# Editing a nanobody against a RecA family protein

The target is a RecA family profile 1 domain-containing protein from Agaricineae.

Target sequence: MRLSNLVPSIPASLVASLEANGIRTEVDLLFSAPTFDIFRRLPAGTVTLQELLDYTSLVAELCAAPGVSAFEMYAKEEAARATDVELRSGNVELDSLLQGLGGRKVIEISGERGSGKSTLALNLLLHHLESCPENTALWIHTTGEFSPERTSEILNAKQIPASVLQRFQVSLAFDIDTMQTLLEDLRQLTDPRLRFLVLDCITPLLGPLLSAVTAQGHAIMTDFMRQLQTFSQEFGVTVIVSLL

Starting nanobody, numbered sequentially like the target: DVQLVESGGGLVQPGGSLRLSCAASGRSLSTDLVGWFRQAPGKEREFVVAINWDDYTHDAVSLEGRFTISRDNAKNTVYLQINSLRPEDTAVYYCASGPVYPVGGTYTESDFQYWGQGTLVTVSS

Co-folded model of the target and the binder:
């Protein structure tokens, strides 16, 4: 069924943009690529990723097709994995240990104060931006201690062009409510380029919850980590979280 | 709903000064990047100035430091002080905000998620 037959249930402008990018039928929309890869092909400002996900679900309902086979679902997931980019720190031994960890995952970096967690996360982020010139990355700092000097040192040492900094974004979240608001803001973005996210460090956001031996405190923590995993999977974003 | 409302626009003489306000509702500006843009008749909207959560400011070099941004977090309001007004400063001035900003320091409209409706500043000889 052509997507144009579903207008006005689906906006005509969205259908036109999809058709311009080779997405003409319900099969093309549902099965040709992961939704976030289709989103990246659309002109900026056409829809948000959440809106495209919602319309994709609506198309599945409207077409009354027989169920999607397990093989077709598996093939879609394998296509998404093929676009994953391996993590690179710039150290050969460490990079061999990071193999298979790139992609749509939440990765925890933990260690004692001064163990180099932030420097490792910065190296991974900057190498990602160098390797993937169409992507952006976001650093969320929770204490106000983001270091432009450390960033410059890594760029110089690795001979990474300073132009990557135009694709390196920063935000601040001092508490869990602000962090959740920021994640909701990111769901509303129409810019498809964000593929790498660092939360440095989540311990101050969650510390009171972790120090209290209560079912409610642990439930909030578990729910937050699940929200990060869902965000990573749905938006095609690698998430790095640092902990003390 | 997030709303940004500009005020303080009007008619001023060359060489005068004007202070614009941007009041936000539905969202705290305290951790946002907040900026001012302007659009002169027949021209593209251009960046003027922005302020970070730590009150560090970023100015468009071409404006020669005549534009000063400040923040009052208690009032959830950002101000634009325009000094030594010139006829070419005649424009609609827009307030914009967003939770993220680029490390590289060049700001475009795409760096800001929320926009006001604008306030007109006219500088007449």
């Amino acid at each position: 069924m052509r997507l144009s037959n579903l207008v006005p249930s689906i906006p005509a402008s969205l259908v036109a943009s999809l058709e311009a990018n080779g997405i003409r039928t319900e099969v093309d929309l549902l099965f040709s690529a992961p939704t976030f890869d289709i989103f990246r092909r659309l002109p900026a400002g056409t829809v948000t990723l959440q809106e495209l996900l919602d319309y994709t679900s609506l198309v599945a309902e409207l077409c009354a097709a027989p169920g999607v086979s397990a093989f077709e679902m598996y093939a879609k997931e394998e296509a998404a994995r093929a676009t994953d980019v391996e993590l690179r720190s710039g150290n050969v031994e460490l990079d061999s240990l990071l193999q298979g960890l790139g992609g749509r995952k939440v990765i925890e970096i933990s260690g004692e104060r001064g163990s180099g967690k932030s420097t490792l996360a910065l190296n991974l982020l900057l190498h990602h931006l160098e390797s993937c010139p169409e992507n952006t990355a976001l650093w969320i700092h929770t204490t106000g201690e983001f270091s432009p000097e450390r960033t410059s040192e890594i760029l110089n040492a690795k001979q990474i062009p300073a132009s990557v900094l135009q694709r390196f974004q920063v935000s601040l979240a001092f508490d869990i409510d602000t962090m959740q608001t920021l994640l909701e803001d990111l769901r509303q973005l129409t810019d498809p380029r964000l593929r790498f996210l660092v939360l440095d460090c989540i311990t101050p956001l969650l510390g009171p919850l972790l120090s209290a031996v209560t079912a409610q405190g642990h439930a909030i923590m578990t729910d937050f980590m699940r929200q990060l995993q869902t965000f990573s999977q749905e938006f095609g974003v690698t998430v790095i979280v640092s902990l003390l | 709903d997030v709303q940004l409302v500009e005020s303080g626009g009007g008619l001023v003489q060359p060489g005068g000064s004007l202070r614009l306000s941007c009041a936000a509702s539905g969202r705290s500006l305290s951790t946002d990047l907040v900026g001012w843009f302007r659009q002169a008749p027949g021209k593209e909207r251009e960046f003027v100035v922005a302020i970070n959560w730590d009150d560090y400011t970023h100015d468009a070099v071409s404006l020669e430091g005549r534009f000063t941004i400040s923040r009052d977090n208690a009032k959830n309001t950002v101000y634009l002080q325009i000094n030594s007004l010139r006829p070419e400063d005649t424009a609609v001035y827009y307030c914009a905000s967003g939770p993220v900003y680029p490390v590289g320091g060049t700001y475009t409209e795409s760096d800001f998620q929320y926009w006001g409706q604008g306030t007109l500043v006219t500088v007449s000889s």

All structures and binding effects described here are computed, and none has been measured.

## V100Q

The first variant replaces V100, in the binder's CDR3, with glutamine. The valine rests against L138 and Q169, both in strands of the target.

With V100Q, the nanobody is predicted to be a far poorer binder than the reference, which for now is the starting design. The model cannot place the variant reliably, so there are no new contacts to read. A longer, polar side chain may be a poor substitute for a compact, nonpolar one beside a leucine.

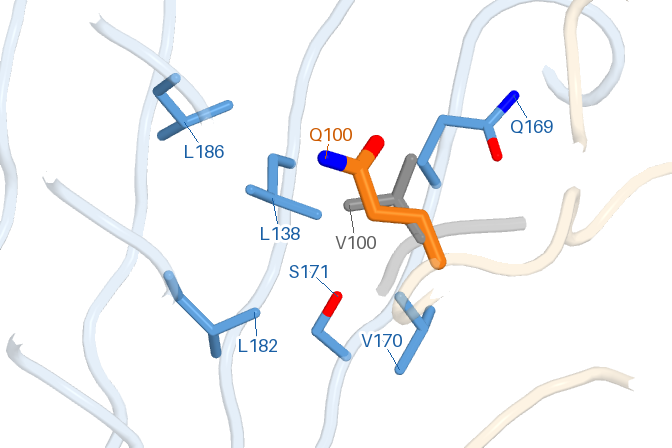
V100Q with target residues L138, Q169 and their neighbours, showing the old side chain in gray, the new one in orange and the target's residues in blue. In every panel, a dashed line is a polar contact in that particular model; the text counts only contacts that most of the models share.

## Q113L

The binder's Q113, also in CDR3, only grazes D185, Q188 and L189 on a target helix. This edit makes it a leucine.

Incorporating Q113L is predicted to boost affinity, and the variant becomes the reference. L113 settles against D185 and Q188. Although both are polar, their side chains have carbon stems, and leucine probably covers these at less cost than burying a glutamine amide.

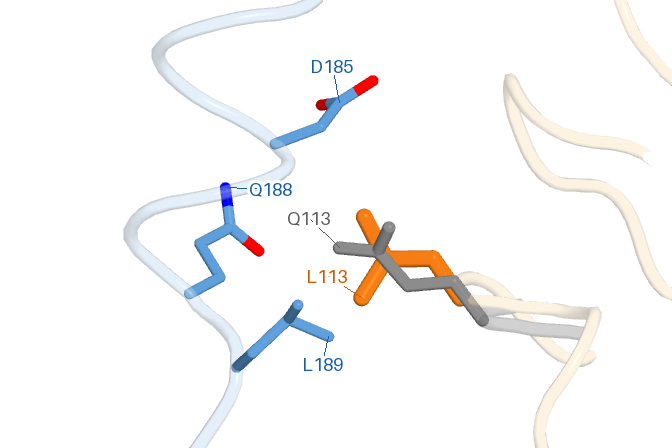
Q113L with target residues D185, Q188 and L189.

## Y101P

Y101 in the binder's CDR3 lies against the target's V170, and their backbones share a hydrogen bond. This variant puts proline there.

Predicted binding with Y101P worsens sharply, and no dependable arrangement of the complex emerges. Proline has no backbone NH and restricts the shape of the chain, so it probably disrupts the pairing with the target strand.

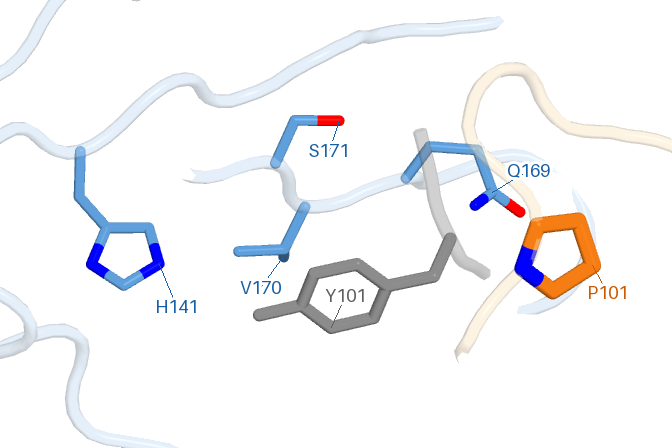
Y101P with target residues H141, Q169, V170 and S171.

## T31N

In CDR1, the binder's T31 contacts F174 in a target loop. The edit exchanges it for asparagine.

Given T31N, modelled binding stays about level, and the reference keeps threonine. N31 only brushes L172, F174 and T178. The closer contact with F174 apparently contributes little.

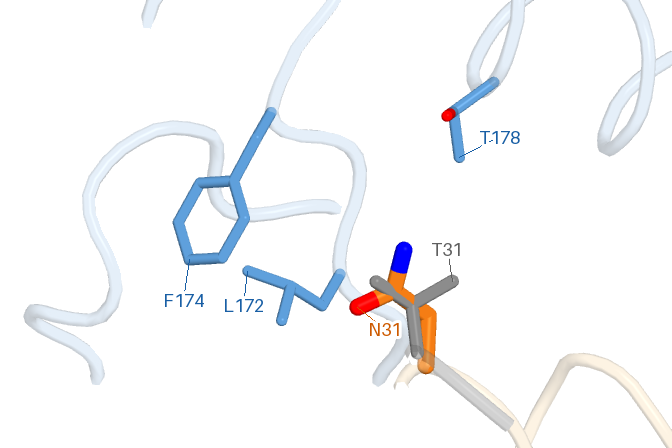
T31N with target residues L172, F174 and T178.

## Y101S

This variant puts serine in place of the binder's Y101, which meets the target's V170 through both packing and a backbone hydrogen bond.

With Y101S, predicted binding is on par with the reference, which stays unchanged. S101 loses the packing but keeps the hydrogen bond. Set beside the proline result, this suggests that the backbone matters more here than the tyrosine ring.

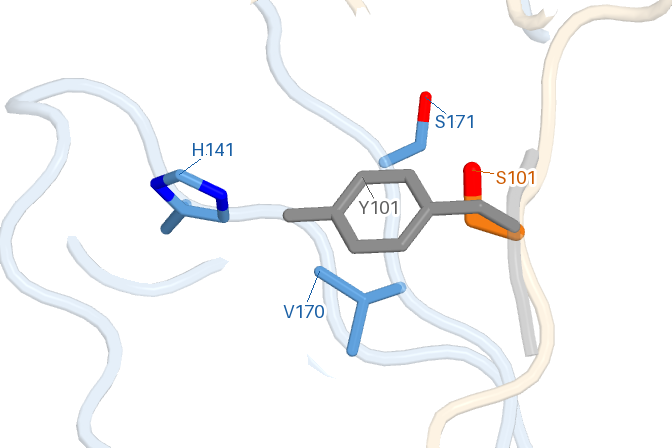
Y101S with target residues H141, V170 and S171.

## Y114T

The binder's Y114, in CDR3, makes a hydrogen bond to D185 on the target helix. The edit shortens it to threonine.

Incorporating Y114T is expected to reduce affinity, so tyrosine stays. T114 has no lasting contact with the target. Both residues carry a hydroxyl, but threonine probably holds it too close to the backbone to reach the aspartate.

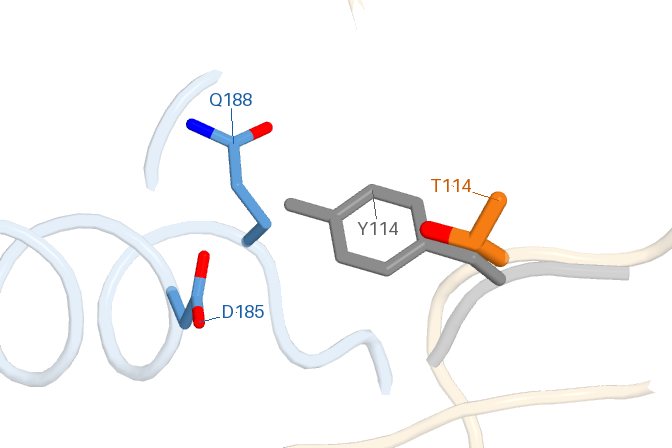
Y114T with target residues D185 and Q188.

## Y101Q

Next, glutamine replaces the binder's Y101, the residue that lies against the target's V170 and pairs with its backbone.

Computed binding with Y101Q holds, and the edit is not adopted. Like serine, glutamine keeps the backbone hydrogen bond and gives up the packing. The position seems to tolerate polar side chains of different lengths while that bond survives.

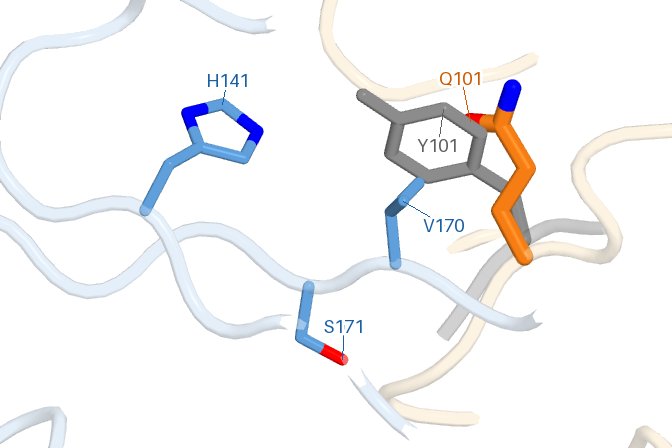
Y101Q with target residues H141, V170 and S171.

## P99H

P99 in the binder's CDR3 makes a backbone hydrogen bond to the target's S171 and nestles against L182 and D185 on the helix. This variant changes it to histidine.

Given P99H, predicted binding drops steeply, and proline stays. H99 keeps those contacts and even adds a hydrogen bond to D185, so the contacts do not explain the loss. Proline may hold the loop in a suitable shape, or histidine may be too bulky for the site.

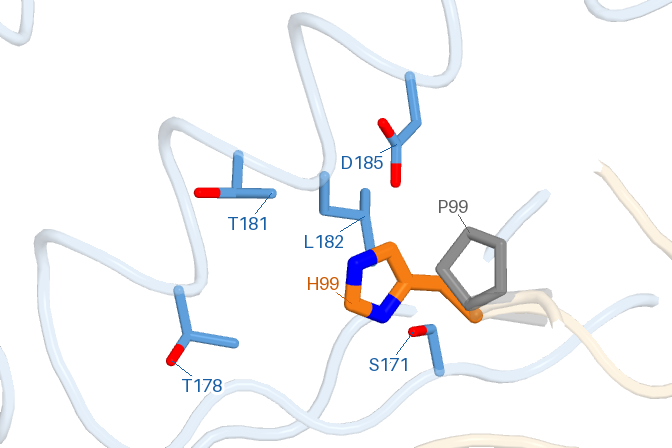
P99H with target residues S171, L182, D185 and their neighbours.

## Y101H

This edit swaps the binder's Y101 for histidine. The tyrosine has both packing and a backbone hydrogen bond with the target's V170.

With Y101H, the nanobody is likely a better binder than the reference, according to the prediction. The new reference carries Q113L and Y101H. H101 retains the hydrogen bond and, unlike serine or glutamine, the packing too. Tyrosine makes the same contacts, so they do not account for the gain, though the smaller ring may fit more comfortably.

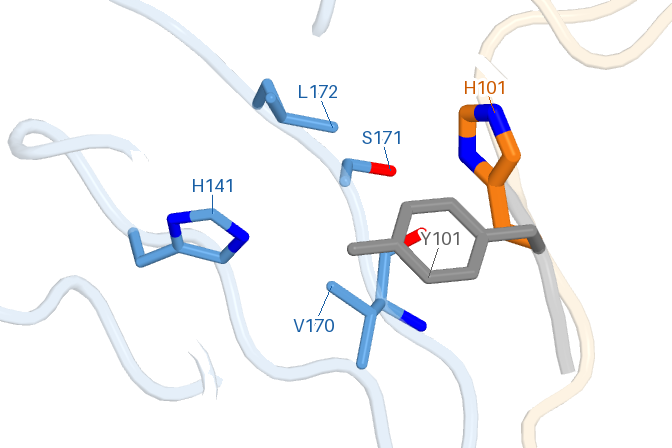
Y101H with target residues H141, V170, S171 and L172.

## V100Y

The binder's V100 sits against the target's L138 and Q169. This variant enlarges it to tyrosine.

Incorporating V100Y is predicted to reduce affinity, so the reference keeps valine. Y100 retains both contacts, extends to D185 and L186, and forms hydrogen bonds with the backbone of L182 and L186. Elsewhere in the binder, D111 gains a hydrogen bond to the target's Q169, while P99 loses its packing against D185. The large ring may wedge the loop out of its preferred position, at a cost the added contacts do not repay.

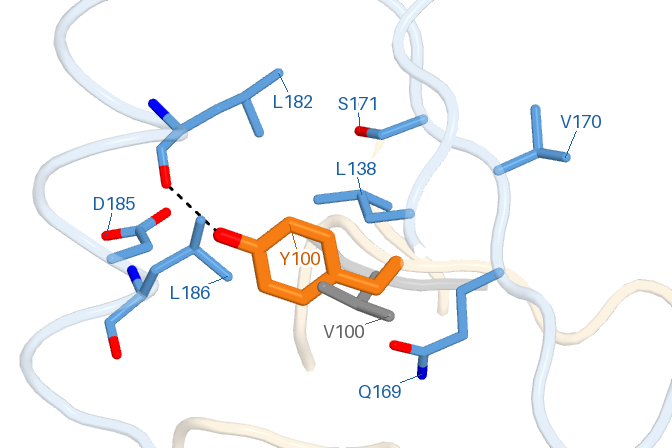
V100Y with target residues L138, Q169, L182, D185, L186 and their neighbours.

## T31N again

In the current reference, the binder's T31 makes only glancing contact with the target's L172 and F174. The edit again turns it into asparagine.

Modelled binding with T31N holds, and the reference is unchanged. N31 touches the same residues just as lightly, while W53 in the binder's CDR2 gains contact with the target's V170. Position 31 seems too loosely engaged for this swap to matter.

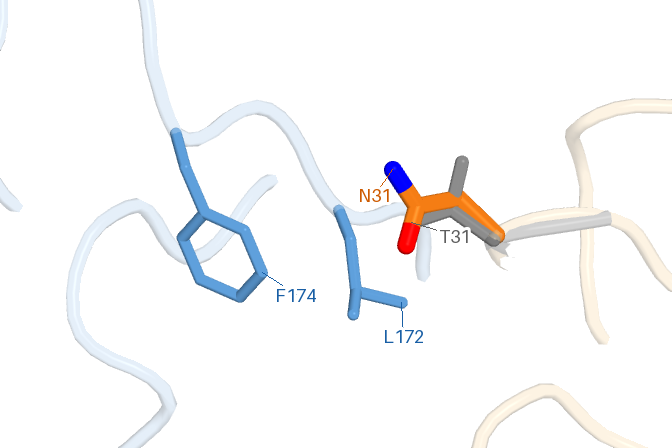
T31N with target residues L172 and F174.

## G104S

G104 in the binder's CDR3 shares a backbone hydrogen bond with L165, in a different target helix. This variant gives it a serine side chain.

Given G104S, predicted binding stays about level, and glycine is kept. S104 loses the bond to L165 and leans against Q166 instead. The new contact may offset the lost one, or neither may count for much.

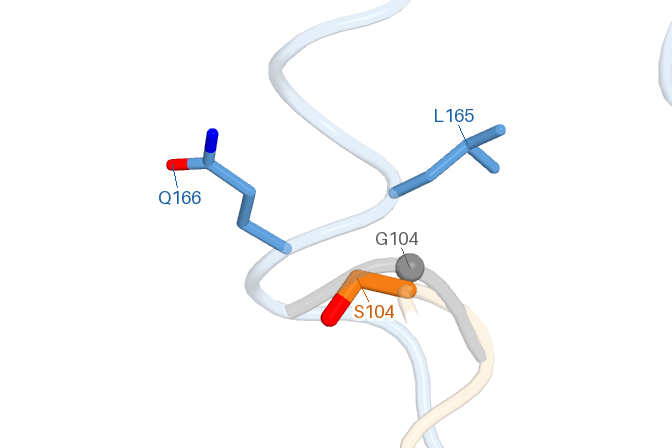
G104S with target residues L165 and Q166.

## R27P

R27 in the binder's CDR1 forms a salt bridge with the target's D185. The edit replaces it with proline.

With R27P, the nanobody is predicted to be a poorer binder than the reference, so arginine stays. P27 makes no consistent contact with the target. Losing the positive partner for D185 is the likely cause, although proline may also reshape CDR1.

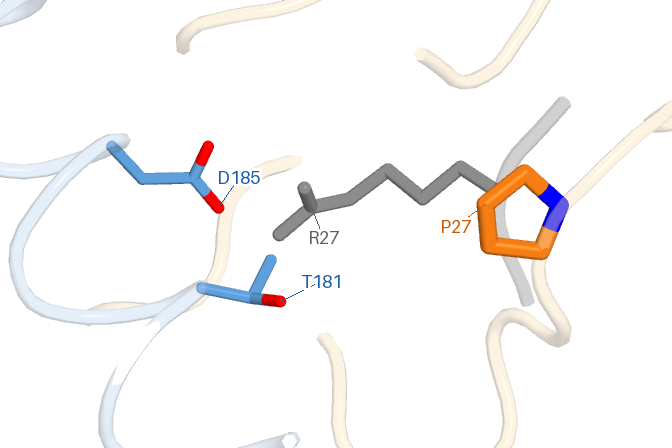
R27P with target residues T181 and D185.

## P99H again

Histidine now replaces the binder's P99 in the reference that carries H101. The proline still has its backbone hydrogen bond to the target's S171 and lies against L182 and D185.

Incorporating P99H is expected to reduce affinity greatly, and the edit is dropped. This time the model finds no trustworthy placement for the binder. A large loss in both backgrounds supports the inference that this site depends on proline's compactness or rigidity.

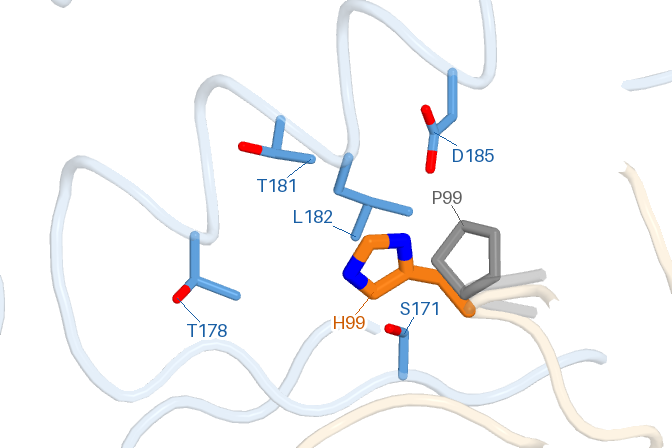
P99H with target residues S171, T178, T181, L182 and D185.

## P102K

P102 in the binder's CDR3 just skims the target's F168 and Q169. This variant substitutes lysine.

Predicted binding with P102K improves, and the edit joins Q113L and Y101H in the reference. K102 touches Q166 and F168 only lightly and forms no salt bridge, so its contacts do not explain the gain. Removing proline may let the backbone relax between H101 and V103, both of which pair with the target strand.

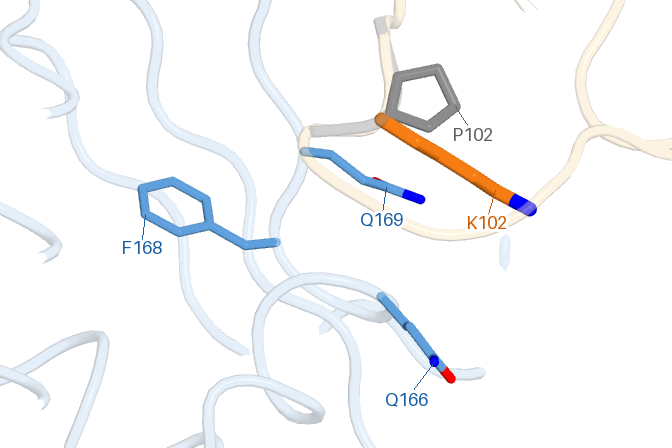
P102K with target residues Q166, F168 and Q169.

## V100Y again

With K102 in place, the binder's V100 rests against the target's Q169. The edit once more makes it tyrosine.

Given V100Y, computed binding drops sharply, and valine stays. Y100 contacts L138, Q169 and L186. The binder's H101 gains a hydrogen bond to the backbone of V170 and its K102 moves against Q166, but P99 again loses its packing against D185. That recurring loss fits the idea that a bulky residue at 100 displaces its neighbour.

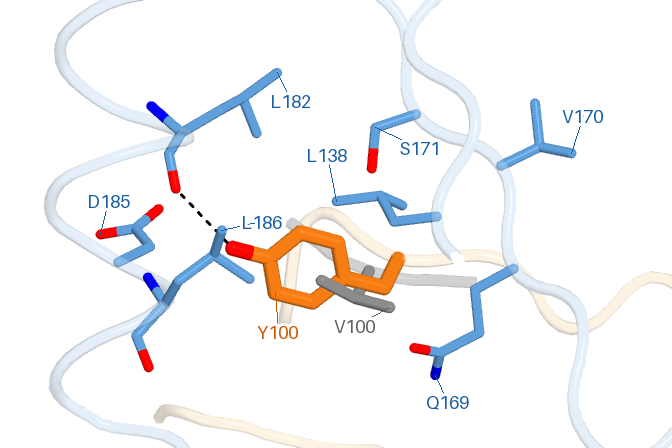
V100Y with target residues L138, Q169, D185, L186 and their neighbours.

## D54E

D54 in the binder's CDR2 has no persistent contact with the target. This edit lengthens it to glutamate.

With D54E, predicted binding is on par with the reference, and aspartate is retained. E54 does not engage the target either. Keeping the same charge at a position away from the interface probably changes little.

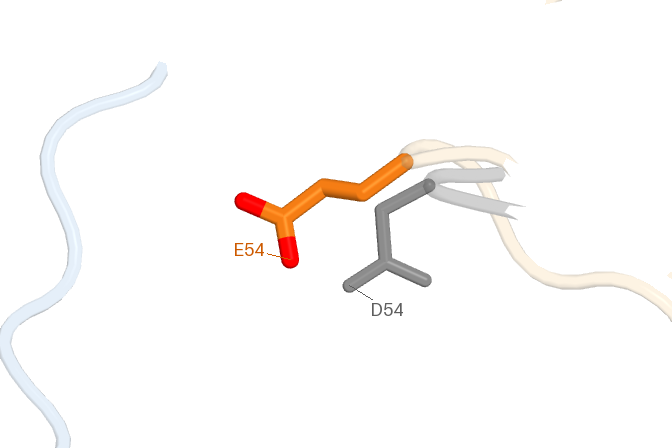
D54E, with no target residue close enough to be drawn.

## The final design

The best design carries Y101H, P102K and Q113L. It is predicted to bind far better than the starting nanobody, and its interface is modelled with confidence.

Final sequence: DVQLVESGGGLVQPGGSLRLSCAASGRSLSTDLVGWFRQAPGKEREFVVAINWDDYTHDAVSLEGRFTISRDNAKNTVYLQINSLRPEDTAVYYCASGPVHKVGGTYTESDFLYWGQGTLVTVSS

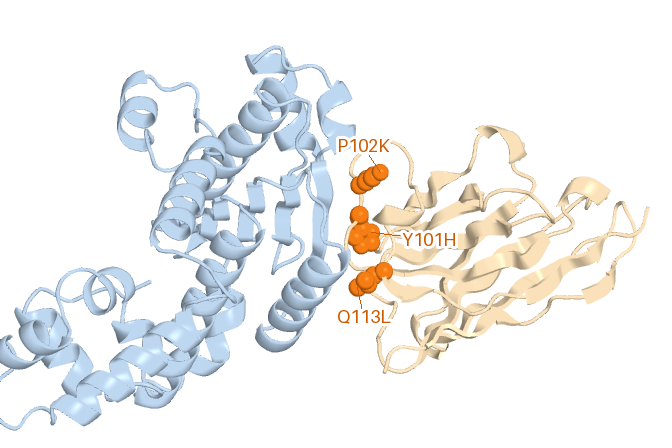
The final complex, with the target in pale blue, the binder in pale orange and the side chains that differ from the start as orange spheres.

## What this target wants from a binder

The predictions favor a CDR3 that pairs its backbone with the target's strand, with binder residues 99, 101 and 103 bonding to S171, V170 and F168. They favor proline at 99 and a compact, nonpolar valine at 100. Position 101 accepts several side chains that preserve the backbone bond, and histidine does best among those tried. At 102, lysine is preferred to proline, for reasons that remain uncertain.

On the target's helix, the predictions favor surrounding D185 with a positive charge from R27 and a long hydrogen-bonding side chain from Y114. A leucine at 113 adds nonpolar cover over D185, Q188 and L189.

The binder's V103 lies against the target's L165 and F168, and W53 against V170 and L172. Neither is edited here, so their importance is inferred from contacts alone. The conservative changes tried at 31, 54 and 104 make little predicted difference.

The edits to avoid, by these predictions, are histidine at 99, glutamine or tyrosine at 100, proline at 101, and those that take R27 or Y114 away from D185. Extra contacts do not compensate when an edit appears to disturb the fit of CDR3.